The target was a bacterial protein containing a DUF4291 domain, and its partner was a helical minibinder of 67 residues. The site spanned helices, strands and loops of the target, mixing many positively charged side chains with a few tryptophans and other nonpolar groups. Every structure and outcome described here was computed rather than measured.

Target sequence: MHSVPYAALQPTWPRQGRHILARFDADAIDVYQAYRPAIAQFAVAHQRFGGEFSYERMSWIKPNFLWMMYRAGWAQKQGQERILAIRLPRVFFDDLLRAAVPSTFDPVRFASHAAWKDAVQQSDVRLQWDPDHAPDGSALPRRALQLGLRGQALRQYGERQAISITDITDFVHAQAANLRHGEAALQVPHERVYVPPASAARNVGLDDQ

Starting binder sequence: NALKKLFDDSIAFVREKRAQGFTKKEIEAQLLNIVSFYKGIDYGLTENQIDDFLDYFMENHFGKLFE

Modelled complex:
């Protein structure tokens, strides 16, 4: 895993608001998932999700590494002992952003609860903005995005769209150990603010930098 | 509380579908889909709470409803 000192990178990130922090290049973006060993081993061996992985259950992806670490307890949480980095085409990720419907009702965006629930029912992609967290687990005013995938979106993600699936758990354990010596020792993926096409940015409610 | 309600409703769902003649595999697929997709919204639970509930329920309770 190519990594950068957290202390050098953190001052370059927005302090507040809805932003997508991710590792990406011109063609691809990384997202993370945490699973038990059987799911992770299948995914790495076959470069697709299958085996004990369920396509009948909504599955959540996170482009932000530290948000994944908070969720999975640095790979210590039962059922989330393996951390996967999944490299996706940016075009596919942007399409997910365009399809996403928020997991909470927003009366500014929806005329009624019924209209919102109809939108939820008609989309394979769910959007949730959560507090972002510092490496020590404390909440930040910055928000972190996750996308819930089901149906055809999940099948495309799990069966066809992954460019690569890498088990990064050894890196995660090394950084958890480094963090015990303070944030100055922490290394993280080289994450920057991801700016998708305007329609995608508007649909998920990104703030300006 | 919302997690207890979700637990009780999940038990009831499995029992109802079993009485209707669905197989264990069919009921599992339906439960996973409905809970992960709709019940977080209906119960005011976070997506992480729903994921954790499903892991717990499937590991510790789902199979026992067919014994």
């Amino acid at each position: 895993m190519h990594s950068v000192p957290y202390a050098a990178l953190q001052p370059t990130w927005p302090r507040q608001g809805r932003h997508i922090l991710a590792r990406f290049d011109a063609d691809a973006i990384d997202v993370y998932q945490a699973y038990r060993p059987a799911i992770a081993q299948f995914a790495v061996a076959h470069q697709r999700f299958g085996g004990e992985f369920s396509y009948e259950r909504m599955s959540w992806i996170k482009p932000n590494f530290l948000w994944m670490m908070y969720r999975a307890g640095w790979a210590q949480k039962q059922g989330q002992e393996r951390i996967l980095a999944i490299r996706l085409p940016r075009v596919f990720f942007d399409d997910l952003l365009r399809a996403a419907v928020p997991s909470t009702f927003d009366p500014v965006r929806f005329a009624s609860h019924a209209a919102w629930k109809d939108a939820v029912q008609q989309s394979d992609v769910r959007l949730q903005w959560d507090p972002d967290h510092a490496p020590d687990g404390s909440a930040l005013p910055r928000r972190a995005l996750q996308l819930g995938l089901r149906g055809q979106a999940l099948r495309q993600y799990g069966e066809r769209q992954a460019i690569s699936i890498t088990d990064i758990t050894d890196f995660v354990h090394a950084q958890a150990a480094n963090l015990r010596h303070g944030e100055a020792a922490l290394q993280v993926p080289h994450e920057r603010v991801y700016v998708p096409p305007a329609s995608a940015a508007r649909n998920v409610g990104l703030d300006d930098q | 509380n919302a997690l207890k309600k979700l637990f009780d409703d999940s038990i009831a769902f499995v029992r109802e579908k079993r009485a209707q003649g669905f197989t264990k595999k069919e009921i599992e697929a339906q439960l996973l889909n409905i809970v992960s997709f709709y019940k977080g919204i209906d119960y005011g639970l976070t997506e992480n709470q729903i994921d954790d509930f499903l892991d717990y329920f499937m590991e510790n309770h789902f199979g026992k409803l067919f014994e």

At the start, the binder's second helix lay against the target loop carrying Glu56, Arg57 and Met58, and reached a target helix bearing Trp116, Lys117, Val120 and Gln121. Its third helix faced target Arg57, Trp60, Arg71, Lys77, Arg126 and Gln128. Each round applied swaps to the working design, meaning the best variant so far, and was judged against it.

Round 1 swapped binder Leu32 to Glu. The leucine, in the second helix, had rested against target Glu56 and Arg57. The predicted verdict was a severely impaired binder. The variant could not be placed reliably on the target, so its contacts were unknown. Plausibly, the swap removed useful nonpolar packing while putting a negative charge beside target Glu56.

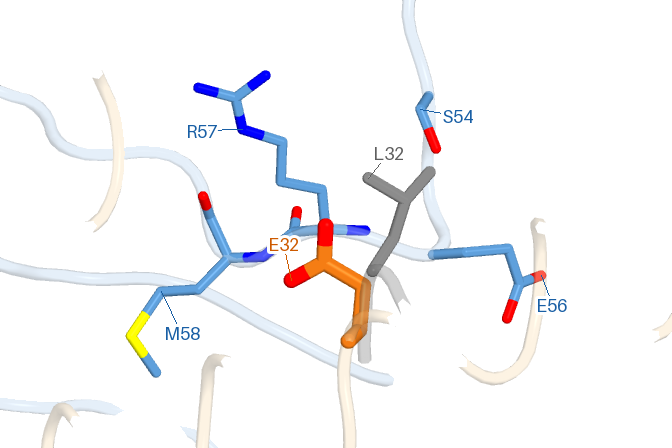
Leu32 to Glu, overlaid on the earlier design's pose near target Ser54, Glu56, Arg57 and Met58, with the old side chain gray, the new one orange and target residues blue. These views use one predicted model apiece and draw its polar contacts as dashes; the text follows the consensus of the predictions, so the two can differ.

Round 2 combined binder Asp42 to Phe with Glu47 to Tyr. Asp42 had formed a salt bridge with target Lys117, while Glu47, in the third helix, had touched target Trp60 and Gln128 and paired with Arg126. With these swaps, the binder's modelled hold loosened. No dependable arrangement emerged. Losing two acids that faced positive partners may have been the cost, but neither swap was tested alone.

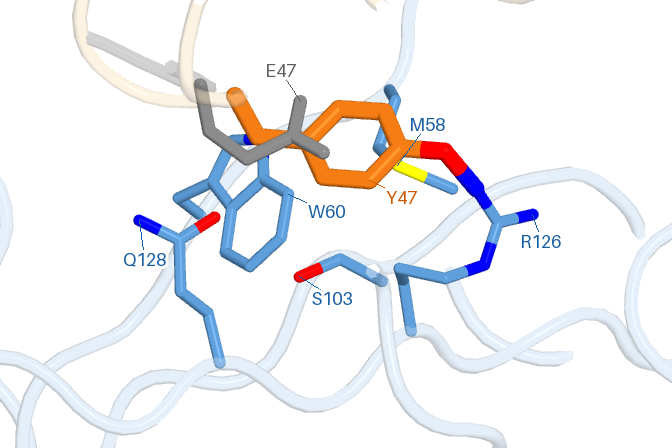
Glu47 to Tyr, with target Met58, Trp60, Ser103, Arg126 and Gln128.

Round 3 changed binder Asn33 to Arg, at a second-helix position whose backbone had hydrogen-bonded to that of target Glu56. The computed call was strongly favorable, and the variant became the working design. The arginine lay against Glu56 and formed a salt bridge with it. Elsewhere, binder Tyr38 gained a hydrogen bond to target Arg150, and binder Glu47 one to target Gln146. A long, positive side chain probably suited this acidic spot in a largely basic site.

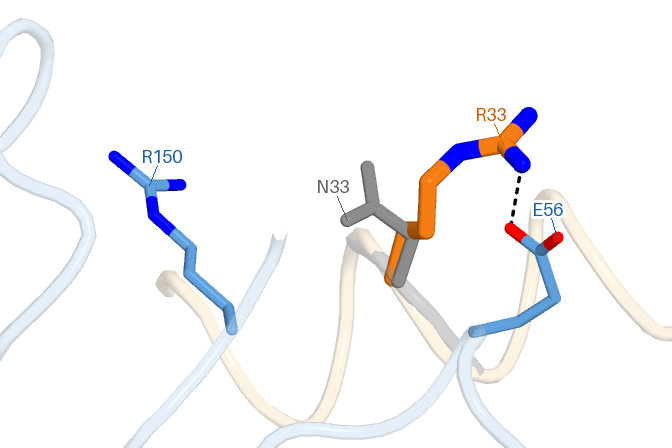
Asn33 to Arg, with target Glu56 and Arg150.

Round 4 swapped binder Asp55 to Glu, lengthening a third-helix acid that had paired with target Arg57. The predicted interface became weaker, and the swap was dropped. The glutamate kept that salt bridge and even added one to target Arg36, so the contacts did not explain the loss. Perhaps the shorter, less flexible aspartate positioned its charge better.

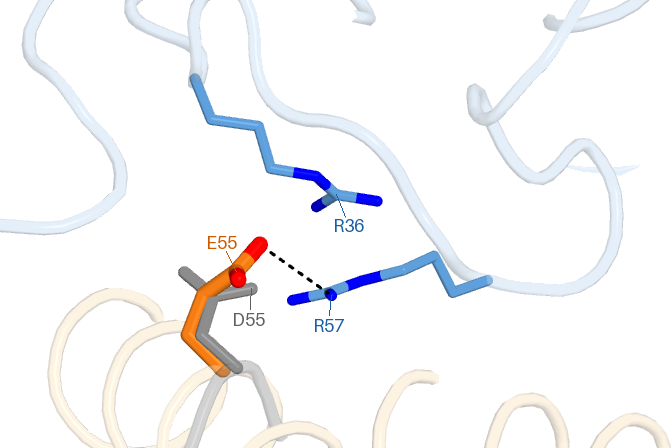
Asp55 to Glu, with target Arg36 and Arg57.

Round 5 made two swaps in the binder's second helix, Tyr38 to Leu and Lys39 to Ala. The tyrosine had hydrogen-bonded to target Arg150, and the lysine had no lasting partner. The models pointed to a probable gain in affinity, and both swaps were kept. Leu38 only grazed target Gln121 and Ala39 stayed clear of the target, but binder Phe37 gained packing against target Val120 and Gln121, as did binder Ser36 against target Arg57. The benefit may have come from better seating of these neighbors, though neither swap could be credited separately.

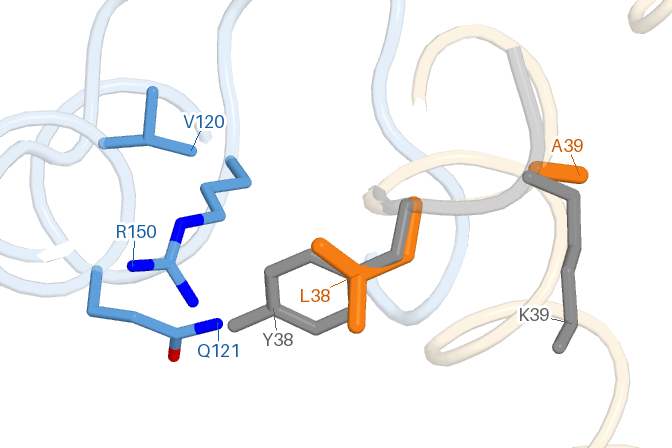
Tyr38 to Leu and Lys39 to Ala, with target Val120, Gln121 and Arg150.

Round 6 paired binder Ser36 to Tyr with Asp51 to Glu. The serine had nestled against target Arg57 and Met58, hydrogen-bonding to the Met58 backbone. The aspartate, in the third helix, had held Arg57 through a salt bridge and a backbone hydrogen bond. Binding was predicted to be far poorer, and the pair was discarded. No trustworthy pose was found. A tyrosine may have been too bulky for the serine's place, although the longer acid could also have contributed.

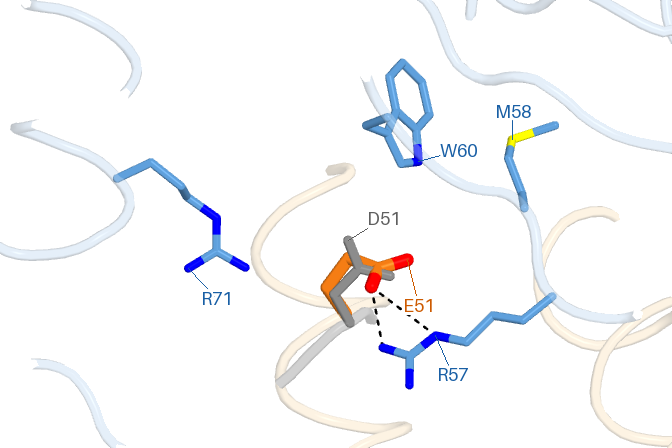
Asp51 to Glu, with target Arg57, Met58, Trp60 and Arg71.

Round 7 changed binder Glu47 to His and Asn48 to His. In the working design, Glu47 had touched target Trp60 and Gln128 and hydrogen-bonded to Ser103, while Asn48 had hydrogen-bonded to target Arg71. The computed verdict was an equivalent binder, so the working design stood. His47 lay against target Trp60, Gln128 and Gln146, and His48 against target Trp67 and Arg71. Broader packing may have offset the lost hydrogen bonds.

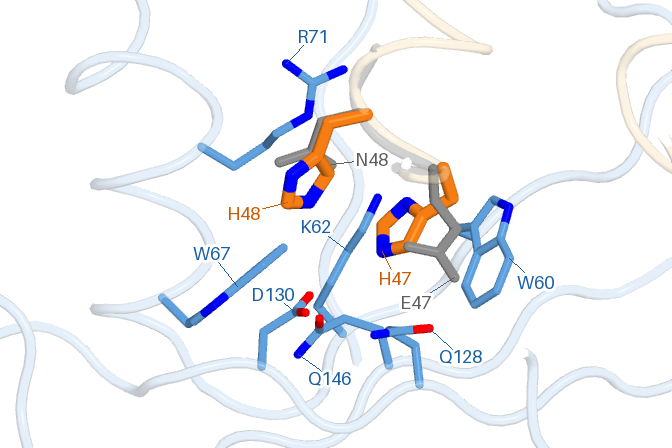
Glu47 to His and Asn48 to His, with target Trp60, Lys62, Trp67, Arg71, Gln128, Asp130 and Gln146.

Round 8 swapped binder Arg33 to Lys. By then, the arginine had both a salt bridge and a backbone hydrogen bond to target Glu56. The modelled hold was essentially unchanged, and arginine stayed. Lysine kept the backbone bond without the salt bridge, suggesting that a long, positive side chain mattered more than that particular pairing.

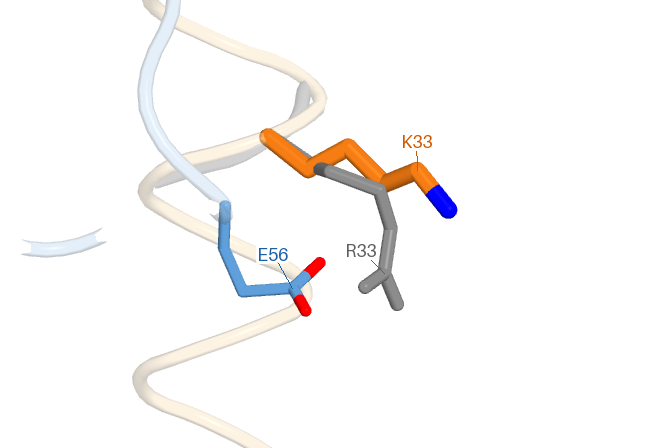
Arg33 to Lys, with target Glu56.

Round 9 changed binder Asp51 to Trp, replacing an acid that had paired with target Arg57. The predicted effect on binding was unfavorable, and the aspartate was retained. Tryptophan preserved the backbone hydrogen bond and leaned on target Tyr35 and Arg57, but the salt bridge was gone. Added surface apparently did not make up for the missing charge.

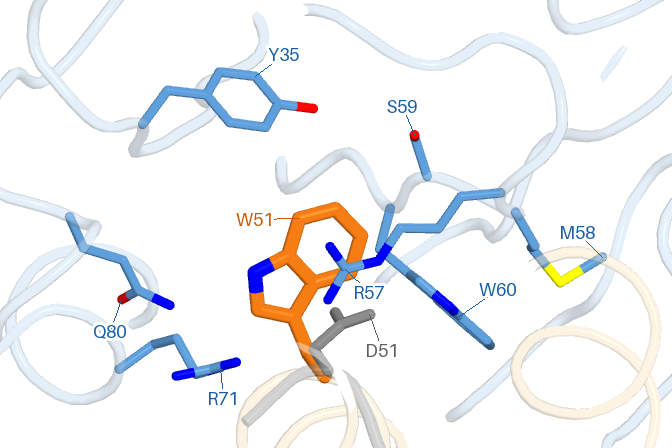
Asp51 to Trp, with target Tyr35, Arg57, Met58, Ser59, Trp60, Arg71 and Gln80.

Round 10 swapped binder Phe37 to Ala. This second-helix residue had touched target Met58, Val120, Gln121, Arg126 and Arg150, with a backbone hydrogen bond to Arg126. The computed interface became neither stronger nor weaker, and phenylalanine stayed. Alanine kept the backbone bond and the Arg150 contact, while binder Glu47 gained a salt bridge to target Arg71. The ring seemed to contribute less than its many contacts implied.

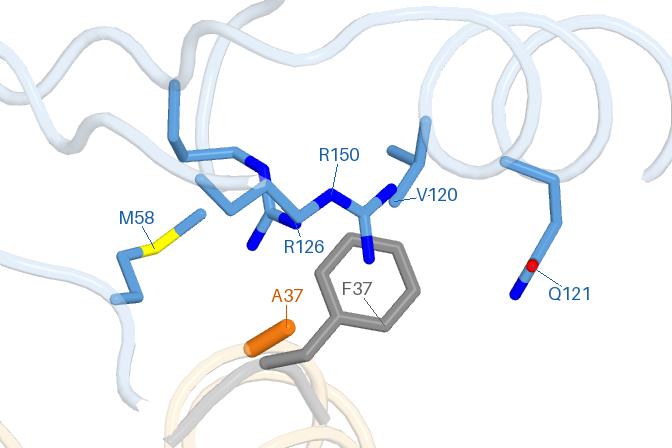
Phe37 to Ala, with target Met58, Val120, Gln121, Arg126 and Arg150.

Round 11 combined binder Phe37 to Asp with Asp51 to Glu, altering the ring beside target Val120 and Gln121 and an acid facing target Arg57. The prediction read as a probable loss in affinity, and neither swap was kept. Asp37 formed salt bridges with target Arg126 and Arg150, and Glu51 retained both links to Arg57, so the contacts gave no clear explanation. Partly burying a charge at 37 or lengthening the acid at 51 could each have been costly.

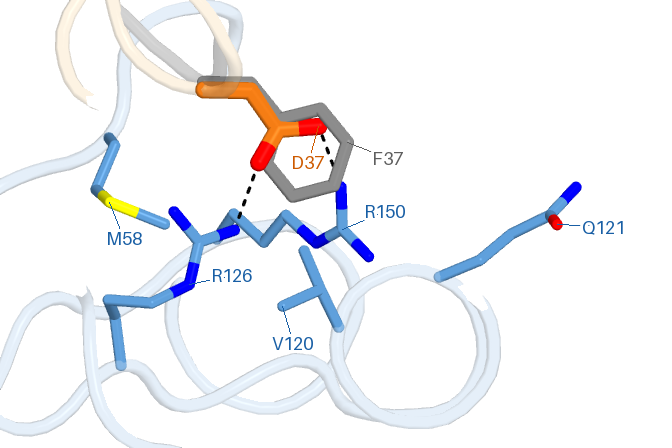
Phe37 to Asp, with target Met58, Val120, Gln121, Arg126 and Arg150.

Round 12 joined binder Ser36 to Phe with Asp52 to Glu. The serine had sat against target Arg57 and Met58, and the third-helix aspartate had bridged target Arg71 and Lys77. Binding was expected to be much poorer, and the working design was left alone. The variant found no convincing placement. As in round 6, an aromatic ring at 36 may have crowded the target loop, but again a second swap shared the suspicion.

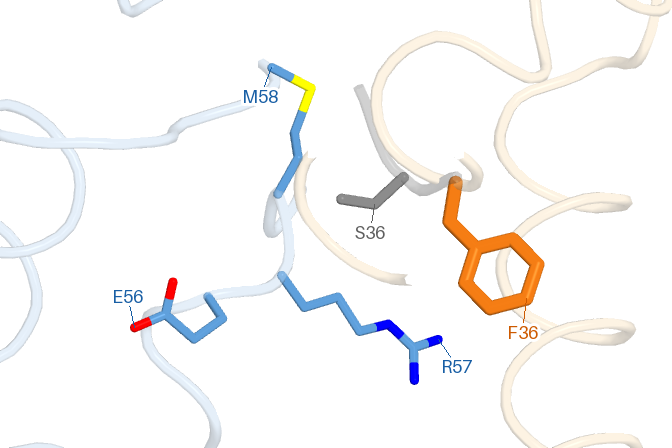
Ser36 to Phe, overlaid on the earlier design's pose, with target Glu56, Arg57 and Met58.

Round 13 swapped binder Glu47 to Pro. The glutamate had contacted target Trp60, Gln128 and Ser103. The predicted verdict was an improved binder, which became the working design. Proline gave up the Ser103 hydrogen bond and fitted against target Trp60, Gln128 and Gln146. Histidine had reached the same residues in round 7 without a net gain, so the advantage may have come from proline's compact, nonpolar ring or its stiffening of the backbone.

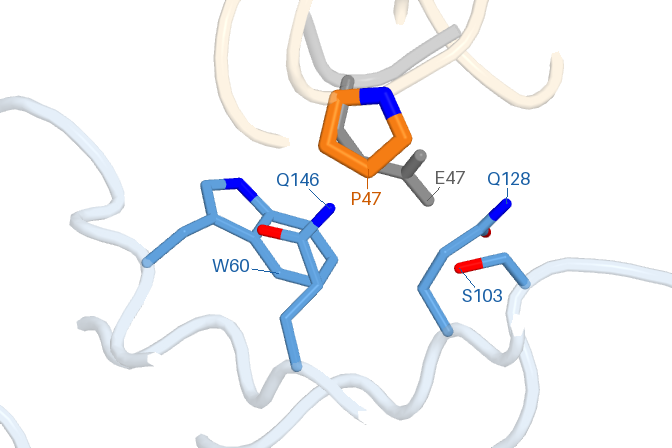
Glu47 to Pro, with target Trp60, Ser103, Gln128 and Gln146.

Round 14 changed binder Asp51 to Leu, putting a similarly sized nonpolar group where the acid had gripped target Arg57. The modelled hold loosened sharply, and the swap was set aside. Leucine touched target Trp60 but made neither link to Arg57. Binder Leu32 also lost contact with target Glu56, and binder Asn48 lost its backbone bond to target Arg71, suggesting that the aspartate helped seat both helices.

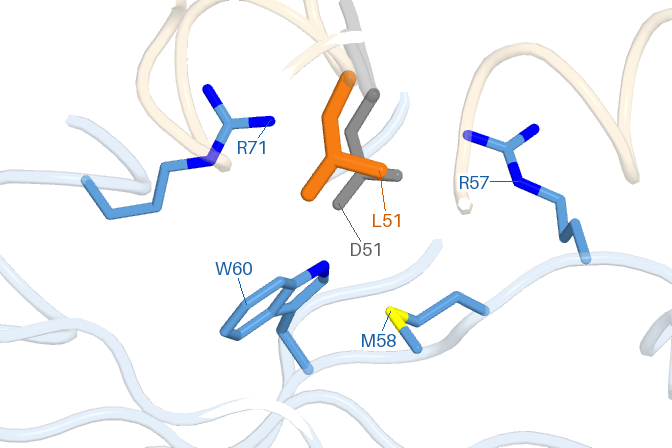
Asp51 to Leu, with target Arg57, Met58, Trp60 and Arg71.

Round 15 paired binder Leu38 to Val with Asp55 to Ala. The leucine had brushed target Gln121, and the aspartate had formed a salt bridge with target Arg57. The computed call was strongly unfavorable, and both swaps were dropped. Neither new residue held a steady contact, and binder Asp51 lost its backbone bond to Arg57. Removing the acid seemed the likelier cause, though it was not isolated.

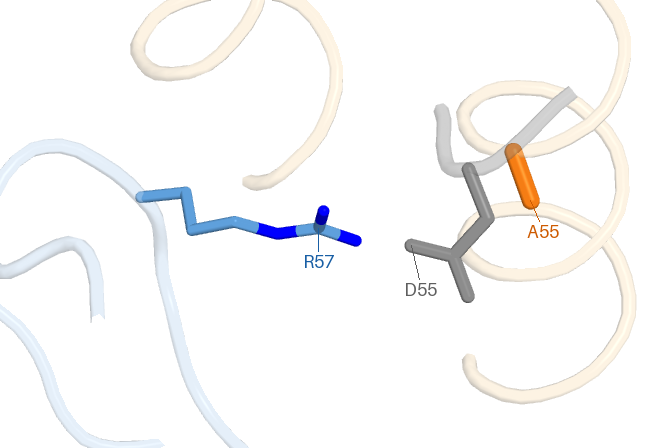
Asp55 to Ala, with target Arg57.

Round 16 combined binder Arg33 to Lys with Leu38 to Ser. The arginine had bonded to target Glu56, and the leucine had lightly touched target Gln121. The predicted interface was about as strong as before, so the working design stood. Lys33 only skimmed Glu56, and Ser38 had no regular partner. This tolerance at 38 supported the idea that losing binder Asp55 had driven the previous result.

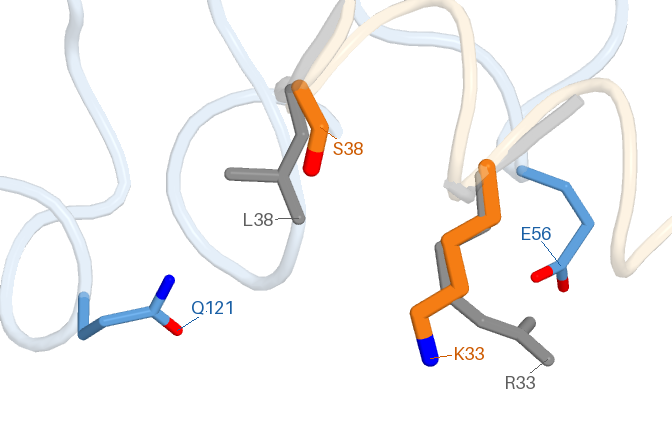
Arg33 to Lys and Leu38 to Ser, with target Glu56 and Gln121.

The best design overall came from round 13 and carried Asn33 to Arg, Tyr38 to Leu, Lys39 to Ala and Glu47 to Pro. It was predicted to bind far better than the start, with a confidently modelled interface.

Final binder sequence: NALKKLFDDSIAFVREKRAQGFTKKEIEAQLLRIVSFLAGIDYGLTPNQIDDFLDYFMENHFGKLFE

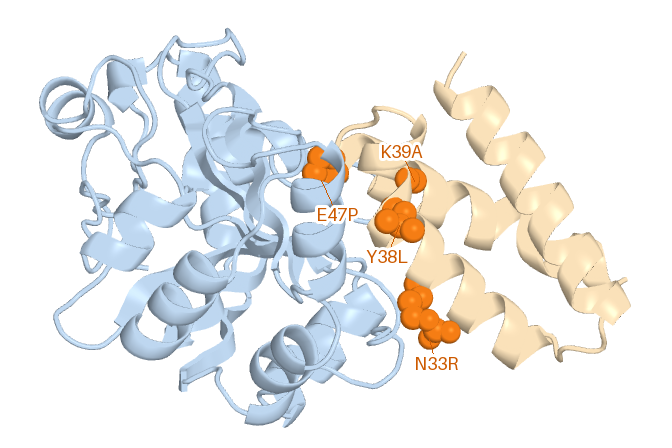
The whole final complex, with the target pale blue, the binder pale orange and side chains that differ from the start as orange spheres.

Taken together, the predictions favored a binder built around target Arg57 and its loop. Short acids at binder positions 51 and 55 paired with that arginine, while nonpolar Leu32 and small Ser36 lay against the loop. They also favored arginine or lysine at binder position 33, beside target Glu56, and proline at 47, against target Trp60. Binder Ile41, Asn48 and Asp52 extended the interface toward target Trp116, Arg71 and Lys77, though none was tested alone. Binder position 37 accepted alanine, and leucine at 38 with alanine at 39 helped despite little direct contact.

The changes to avoid, according to the models, were an acid at binder position 32, a nonpolar residue at 51 and a longer acid at 55. On the less certain evidence of paired swaps, so were aromatic rings at 36, aromatics at 42 and 47 together, and removal of the acid at 55. Even on this basic surface, extra salt bridges did not ensure better predicted binding, and the length and placement of each acid appeared to matter as well as its charge.